# Designing a nanobody against ExbD

Target, biopolymer transporter ExbD from Chloroflexota (possibly a single domain): MMSNNPDDFRIQSFDTPKLYELRVDGRLGRESASWFEDMTLTVDESTSPVQTVIQGHIRDEAALYGLISRIRDLGLTLLSVNRVEKEEDS

Starting nanobody: QVQLQESGGGLVQPGGSLRLSCAASGSIFTILLSGWYRQTPGNQRELVATIFNSGSIDYADSLKGRFTISRENAENTVYLQMNSLKPEDTAIYYCKYLLRLGDNYYEDYWGQGTQVTVSS

Predicted structure:
């Protein structure tokens, strides 16, 4: 049942996916995308050294931290984490 | 160049055990992860177990408790201990590595596969 309760509204707001861009050092091949479910990997060759851009919608902060933990578990160097959509500014 | 050497497969009776090993050698590299997949005829490869650079381990839910993944970093070798084997475990087992080479160049490598057959 959607939005009949203020508490329900708050819960639903936390579940709204946001578009994120994460950057790691180095060139990951397309097969590595399997380690980052629901994310798109693109190598940015305009940087030196090259970087890999991991981009997609992330359901909530817990999922974001899970993705960051996967990057750490792999031993990759995380360079940046950016939320691309700014709901408050639009 | 990177080479993978798999061993430890074979024929075993139900309830038996096997230990698979897979050594990576060649060029200078860093291991980001290593693991095992298996494939039966007519099906896609399925994950068995993965061990990450950090030491974190993922198992396929149905195999947890019977199979144990481990590694020996000094020899760049990953192992799969398979206990209480069942006929359903009959498959070709492939090791997989994700390696960091050279200037932050990452590549996936697969072994050639080793047959495990569980039959009475």
């Amino acid at each position: 049942m959607m939005s009949n309760n203020p508490d329900d509204f708050r819960i639903q707001s936390f579940d709204t996916p946001k578009l994120y861009e994460l950057r790691v050092d180095g060139r990951l091949g397309r097969e590595s995308a399997s380690w980052f479910e629901d994310m798109t990997l693109t190598v940015d060759e305009s940087t030196s050294p090259v970087q890999t851009v991991i981009q997609g919608h992330i359901r909530d902060e817990a999922a974001l931290y899970g993705l960051i933990s996967r990057i750490r578990d792999l031993g990759l160097t995380l360079l940046s984490v950016n939320r691309v959509e700014k709901e408050e500014d639009s | 160049q990177v080479q993978l050497q798999e061993s430890g497969g074979g024929l075993v009776q139900p309830g038996g055990s096997l230990r698979l090993s897979c050594a990576a050698s060649g060029s200078i590299f860093t291991i980001l992860l290593s693991g095992w997949y298996r494939q039966t005829p007519g099906n896609q490869r399925e994950l068995v177990a993965t061990i990450f650079n950090s030491g974190s381990i993922d198992y396929a839910d149905s195999l947890k408790g019977r199979f144990t993944i481990s590694r020996e970093n000094a020899e760049n070798t990953v192992y799969l201990q398979m206990n209480s084997l069942k006929p359903e475990d009959t498959a070709i087992y492939y090791c997989k590595y994700l390696l960091r080479l050279g200037d932050n160049y990452y590549e996936d490598y697969w072994g050639q596969g080793t047959q495990v057959t569980v039959s009475s």

The target's site includes helical Glu31, Ser32, Ser34, Trp35, Asp73 and Leu74, strand residue Asp25, and loop residues Gly26 to Gly29, Gly75 and Leu76. Numbering is sequential along each chain, without an antibody scheme.

However plausible, all structures and binding effects here are computed, not measured. Each design is built from, and compared with, the best design so far. Replacements are always in the binder.

## The Trp35 face

Could you say whether methionine in place of Asp108 favors binding?

Prediction: No, it is unfavorable. This CDR3 aspartate sits against the target's like-charged Glu31. Methionine removes the charge, but the complex cannot be modelled reliably, so contacts offer no explanation.

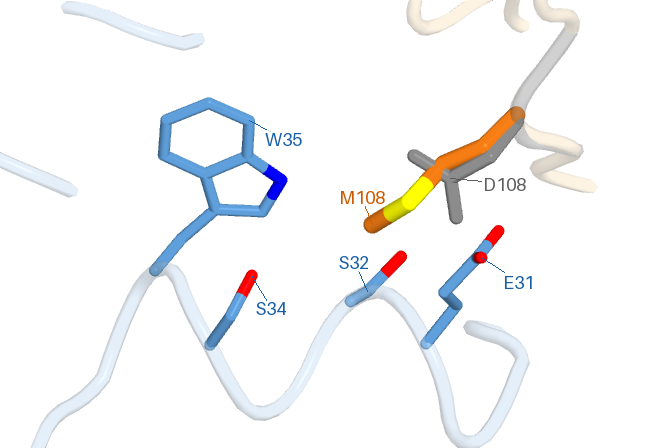
Methionine (orange) in place of Asp108 (gray), overlaid on the earlier pose, with target Glu31, Ser32, Ser34 and Trp35 (blue). In every panel, a dashed line is a polar contact in that particular model; some don't hold up in repeat predictions, and the text doesn't count them.

Would I regret ordering threonine in place of Asn53 with phenylalanine in place of Leu98?

Prediction: No, binding improves, and both are kept. In CDR3, Leu98 only grazes the target, whereas phenylalanine rests against target Trp35, Leu74 and Leu76, plausibly filling a hydrophobic patch. In CDR2, Thr53 loses asparagine's backbone hydrogen bond to target Asp73. This design alone cannot divide the credit.

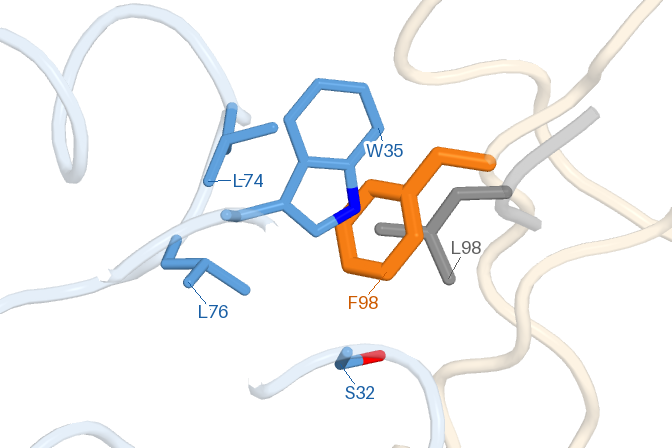
Phenylalanine in place of Leu98, with target Trp35, Leu74 and Leu76.

Which way does tryptophan in place of Lys96 shift affinity?

Prediction: Downward. Both side chains, at the base of CDR3, touch target Trp35, but binder Asp108 loses its contact with that ring. The bulkier residue may crowd it.

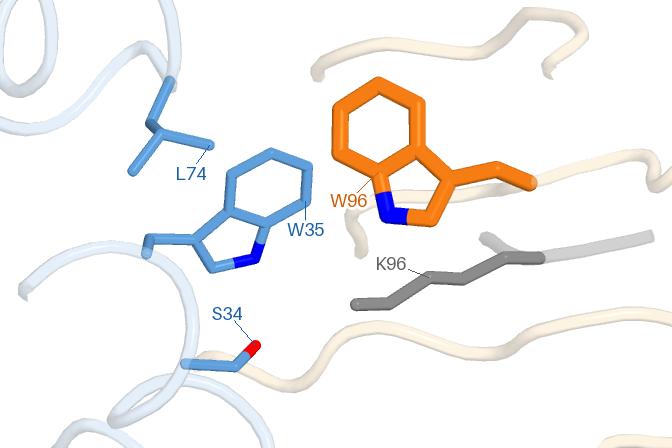
Tryptophan in place of Lys96, with target Ser34, Trp35 and Leu74.

Is proline in place of Asp108 a favorable change?

Prediction: No, it is strongly unfavorable. In the best design so far, Asp108 hydrogen-bonds to target Ser32 and Trp35. Proline still touches Glu31 and Trp35 but forms none of those bonds, suggesting this position needs a polar group.

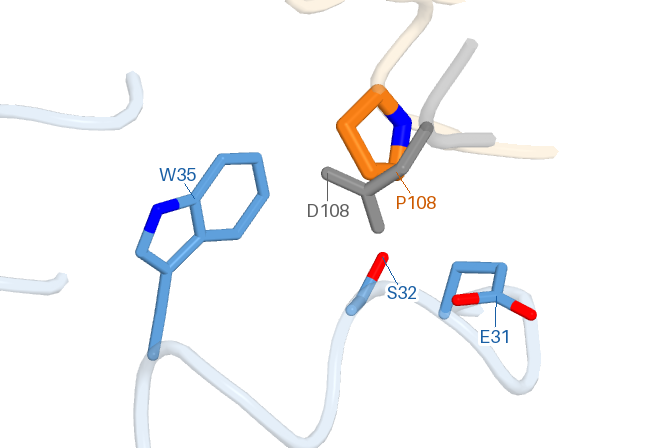
Proline in place of Asp108, with target Glu31, Ser32 and Trp35.

## CDR1 and CDR2 beside Asp73 and Leu74

Would I regret ordering isoleucine in place of Leu32?

Prediction: Probably; binding gets worse. This CDR1 leucine now only brushes target Asp73 and Leu74. Isoleucine reaches Leu74, but binder Phe98 loses target Leu76 and binder Asp108 loses its packing against Trp35. The branched side chain may disturb CDR3.

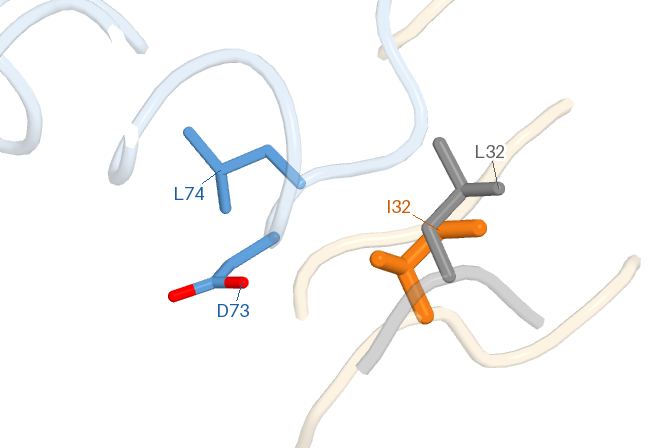
Isoleucine in place of Leu32, with target Asp73 and Leu74.

Which way does tyrosine in place of Leu32 shift affinity?

Prediction: Neither way, so leucine stays. The ring lies against target Leu74 and Gly75, making more contact than leucine, yet added surface alone apparently earns little here.

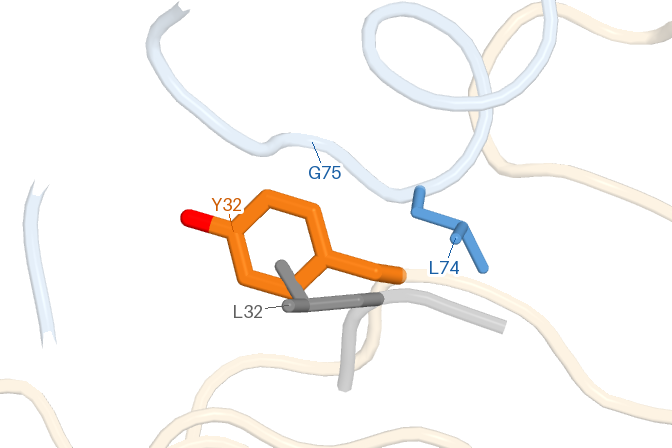
Tyrosine in place of Leu32, with target Leu74 and Gly75.

Does glutamate in place of Phe52 favor binding?

Prediction: No, it is unfavorable. The CDR2 ring touches target Asp73 and Leu74. Glutamate loses Leu74 and brings a negative charge beside Asp73, where repulsion is likely.

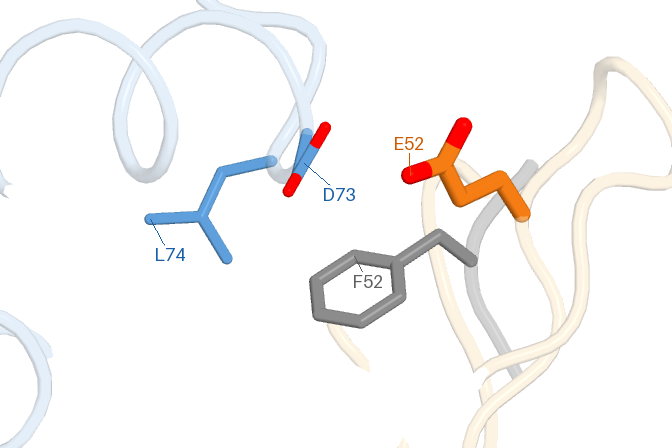
Glutamate in place of Phe52, with target Asp73 and Leu74.

Would I regret ordering asparagine in place of Leu32?

Prediction: No, binding improves, and asparagine is kept. It trades a glancing contact for a hydrogen bond to the backbone of target Leu74. That bond, which neither isoleucine nor tyrosine makes, may explain the gain.

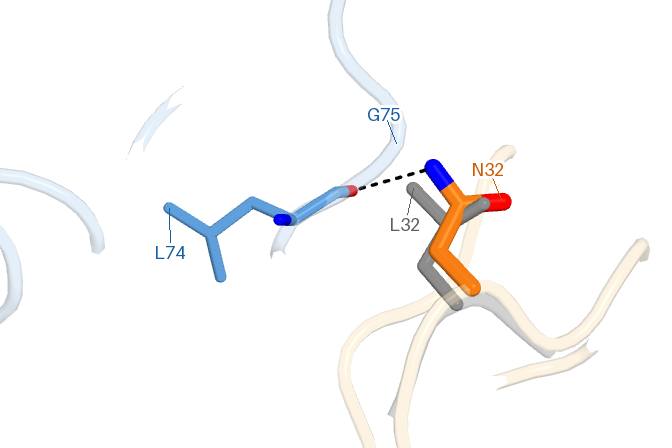
Asparagine in place of Leu32, with target Leu74 and Gly75.

## CDR3 along Asp25 to Ser32

Which way does arginine in place of Asn104 shift affinity?

Prediction: Neither way, so asparagine stays. Its hydrogen bond to target Asp25 becomes a salt bridge, arginine also touches Gly26 and Pro49, and the backbone bond to Arg27 persists. Either side chain seems an adequate partner for Asp25.

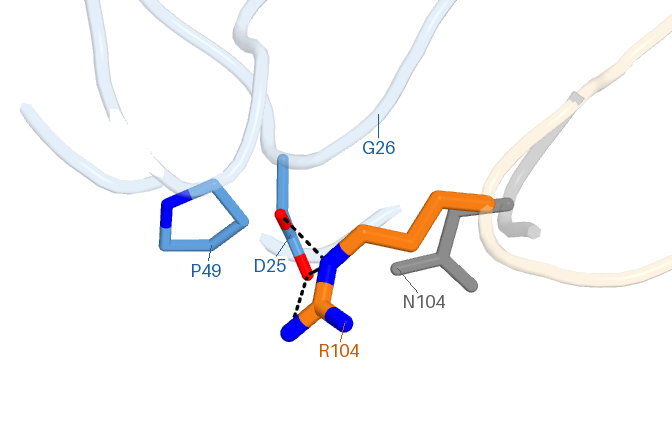
Arginine in place of Asn104, with target Asp25, Gly26 and Pro49.

Is serine in place of Asp108 a favorable change?

Prediction: It is neutral, and aspartate stays. The small hydroxyl side chain preserves hydrogen bonding to target Ser32 and Trp35, suggesting that the negative charge is dispensable.

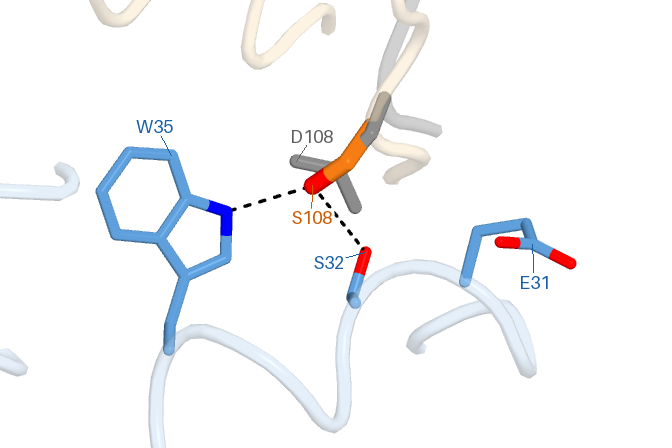
Serine in place of Asp108, with target Glu31, Ser32 and Trp35.

Would I regret ordering serine in place of Asn104 with isoleucine in place of Tyr106?

Prediction: Probably; binding gets far worse. Ser104 loses the bond to target Asp25. Ile106 keeps tyrosine's backbone bonds to target Arg27 and Gly29 and its contacts with Leu28 and Leu76, while binder Asp108 loosens from Glu31 and Ser32. Neither replacement can be blamed separately.

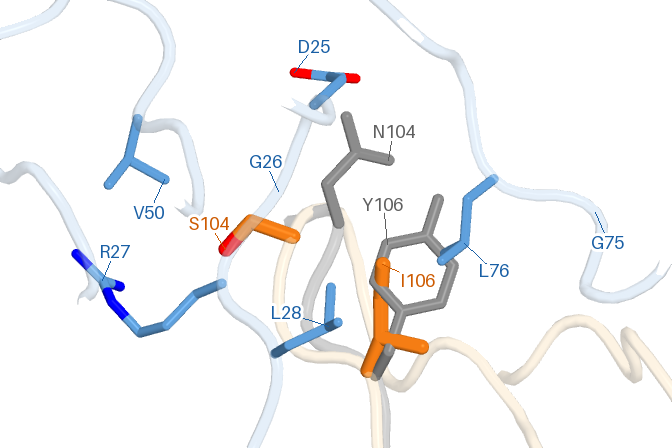
Serine and isoleucine in place of Asn104 and Tyr106, with target Asp25, Arg27, Leu28 and Leu76.

Which way does proline in place of Tyr105, with aspartate in place of Glu107, shift affinity?

Prediction: Sharply downward. Position 105 extends its contact from target Arg27 to Leu28 and Gly29, and position 107, previously skimming Gly29, bonds to the backbone of Glu31 and Ser32. However, binder Lys96 and Phe98 lose Trp35, and Asn104 loses Asp25. The pair may reshape CDR3, gaining locally at a wider cost.

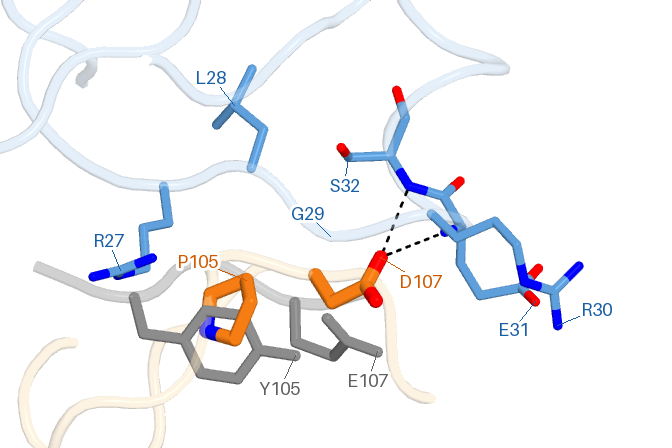
Proline and aspartate in place of Tyr105 and Glu107, with target Arg27 through Ser32.

## Between Trp35 and Asp73

Does serine in place of Phe52, with asparagine in place of Phe98, favor binding?

Prediction: No, it is strongly unfavorable. Ser52 still touches target Asp73, but Asn98 retains only Trp35 and Leu74, losing Leu76. CDR3 also loses contacts with target Asp25 and Arg27. A polar residue probably suits the hydrophobic patch poorly, though serine may share the blame.

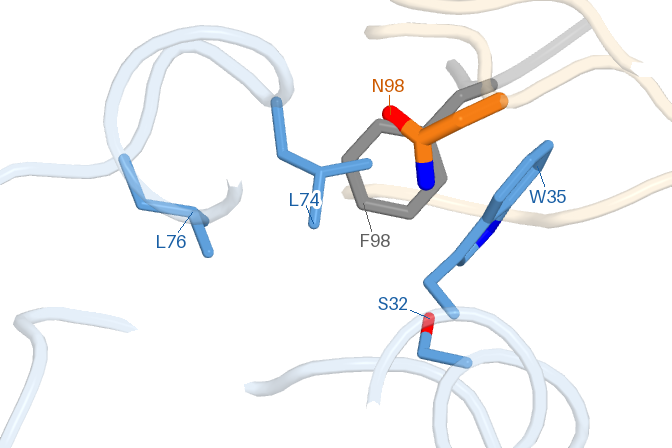
Asparagine in place of Phe98, with target Trp35, Leu74 and Leu76.

Would I regret ordering asparagine in place of Asp108?

Prediction: No, binding improves, and asparagine is kept. The amide keeps the hydrogen bond to target Trp35 and exchanges those to Ser32 for bonds to Ser34 and the Glu31 backbone. Binder Tyr106 and Glu107 gain bonds too. Since uncharged serine makes no difference, the gain probably reflects this network more than charge removal alone.

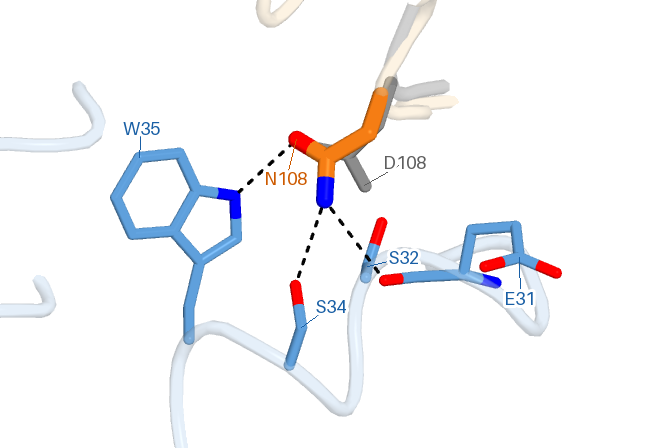
Asparagine in place of Asp108, with target Glu31, Ser32, Ser34 and Trp35.

Which way does leucine in place of Phe98 shift affinity?

Prediction: Sharply downward. Leucine only grazes target Ser32 and Leu74, giving up the ring's contacts with Trp35 and Leu76, and binder Lys96 loses Trp35 too. This lone reversal supports Phe98's contribution to the earlier paired gain: the patch seems to need size as well as hydrophobicity.

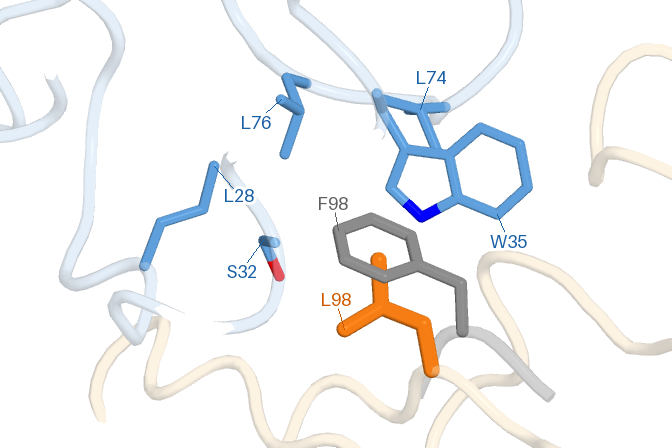
Leucine in place of Phe98, with target Trp35, Leu74 and Leu76.

Is leucine in place of Phe52 a favorable change?

Prediction: It is neutral, and phenylalanine stays. Both rest against target Asp73, so an aromatic ring appears unnecessary here.

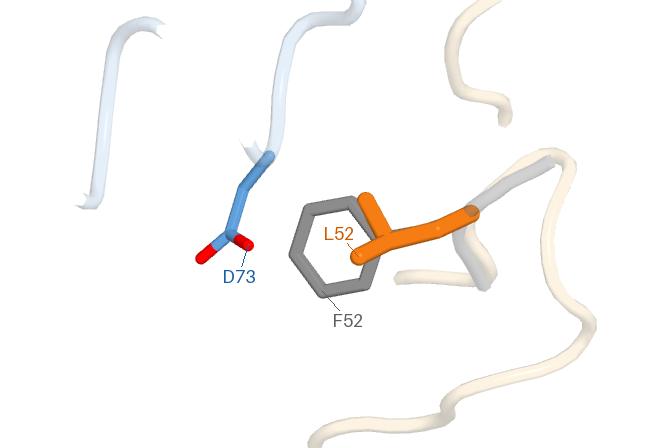
Leucine in place of Phe52, with target Asp73.

## The flanks at Leu74 and Arg27

Would I regret ordering leucine in place of Asn32 with serine in place of Tyr105?

Prediction: Probably; binding gets far worse. Leu32 forfeits the hydrogen bond to the target's Leu74 backbone, while Ser105 keeps target Arg27 but loses Gly29. The earlier comparison at position 32 suggests leucine accounts for some of the drop; serine's share is unknown.

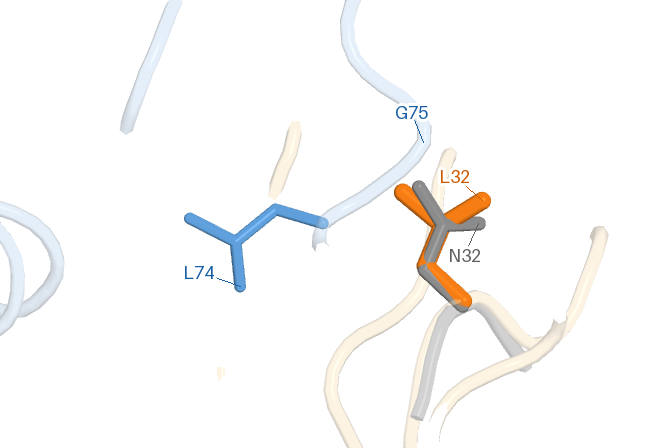
Leucine in place of Asn32, with target Leu74 and Gly75.

Which way does histidine in place of Tyr105 shift affinity?

Prediction: Downward. The smaller ring keeps target Arg27 but loses Gly29, and binder Tyr106 and Glu107 lose bonds to target Ser32 and Arg30, respectively. Tyrosine may help seat this whole stretch.

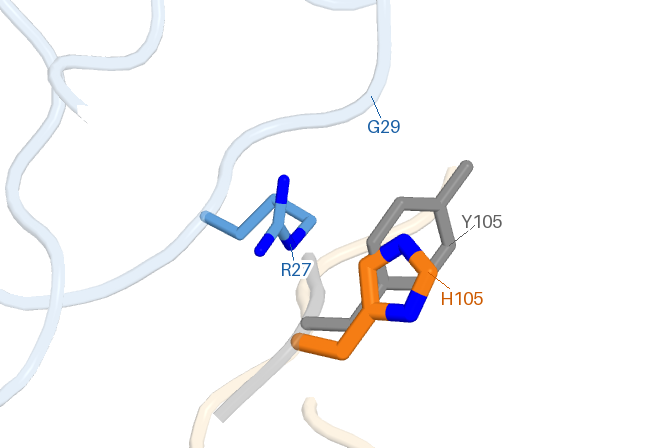
Histidine in place of Tyr105, with target Arg27 and Gly29.

## What the target wants

The best design overall carries Asn32, Thr53, Phe98 and Asn108. It is predicted to bind far better than the start, with a confidently modelled interface.

Its sequence: QVQLQESGGGLVQPGGSLRLSCAASGSIFTINLSGWYRQTPGNQRELVATIFTSGSIDYADSLKGRFTISRENAENTVYLQMNSLKPEDTAIYYCKYFLRLGDNYYENYWGQGTQVTVSS

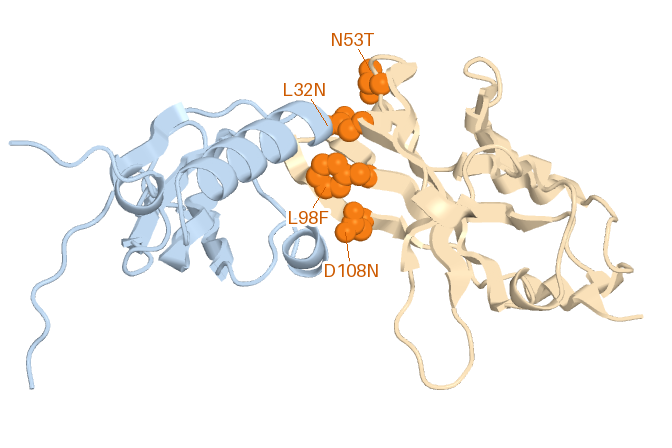
The final complex, with the target pale blue, the binder pale orange and the replaced side chains as orange spheres.

The predictions favor an interface carried mainly by CDR3. They favor a large aromatic side chain at binder position 98, spanning target Trp35, Leu74 and Leu76, and a neutral amide at 108, bonding to Glu31, Ser34 and Trp35. Binder residues 104 to 107 follow the target's loop, with backbone bonds to Arg27 and Gly29; asparagine or arginine suits 104, and tyrosine is preferred at 105. Outside CDR3, asparagine at binder position 32 suits the Leu74 backbone, and phenylalanine or leucine serves at 52.

The predictions disfavor a negative charge at 52, tryptophan at 96, a smaller residue at 98 or 105, isoleucine at 32, and methionine or proline at 108. New local contacts tend not to help when neighboring CDR3 residues lose theirs.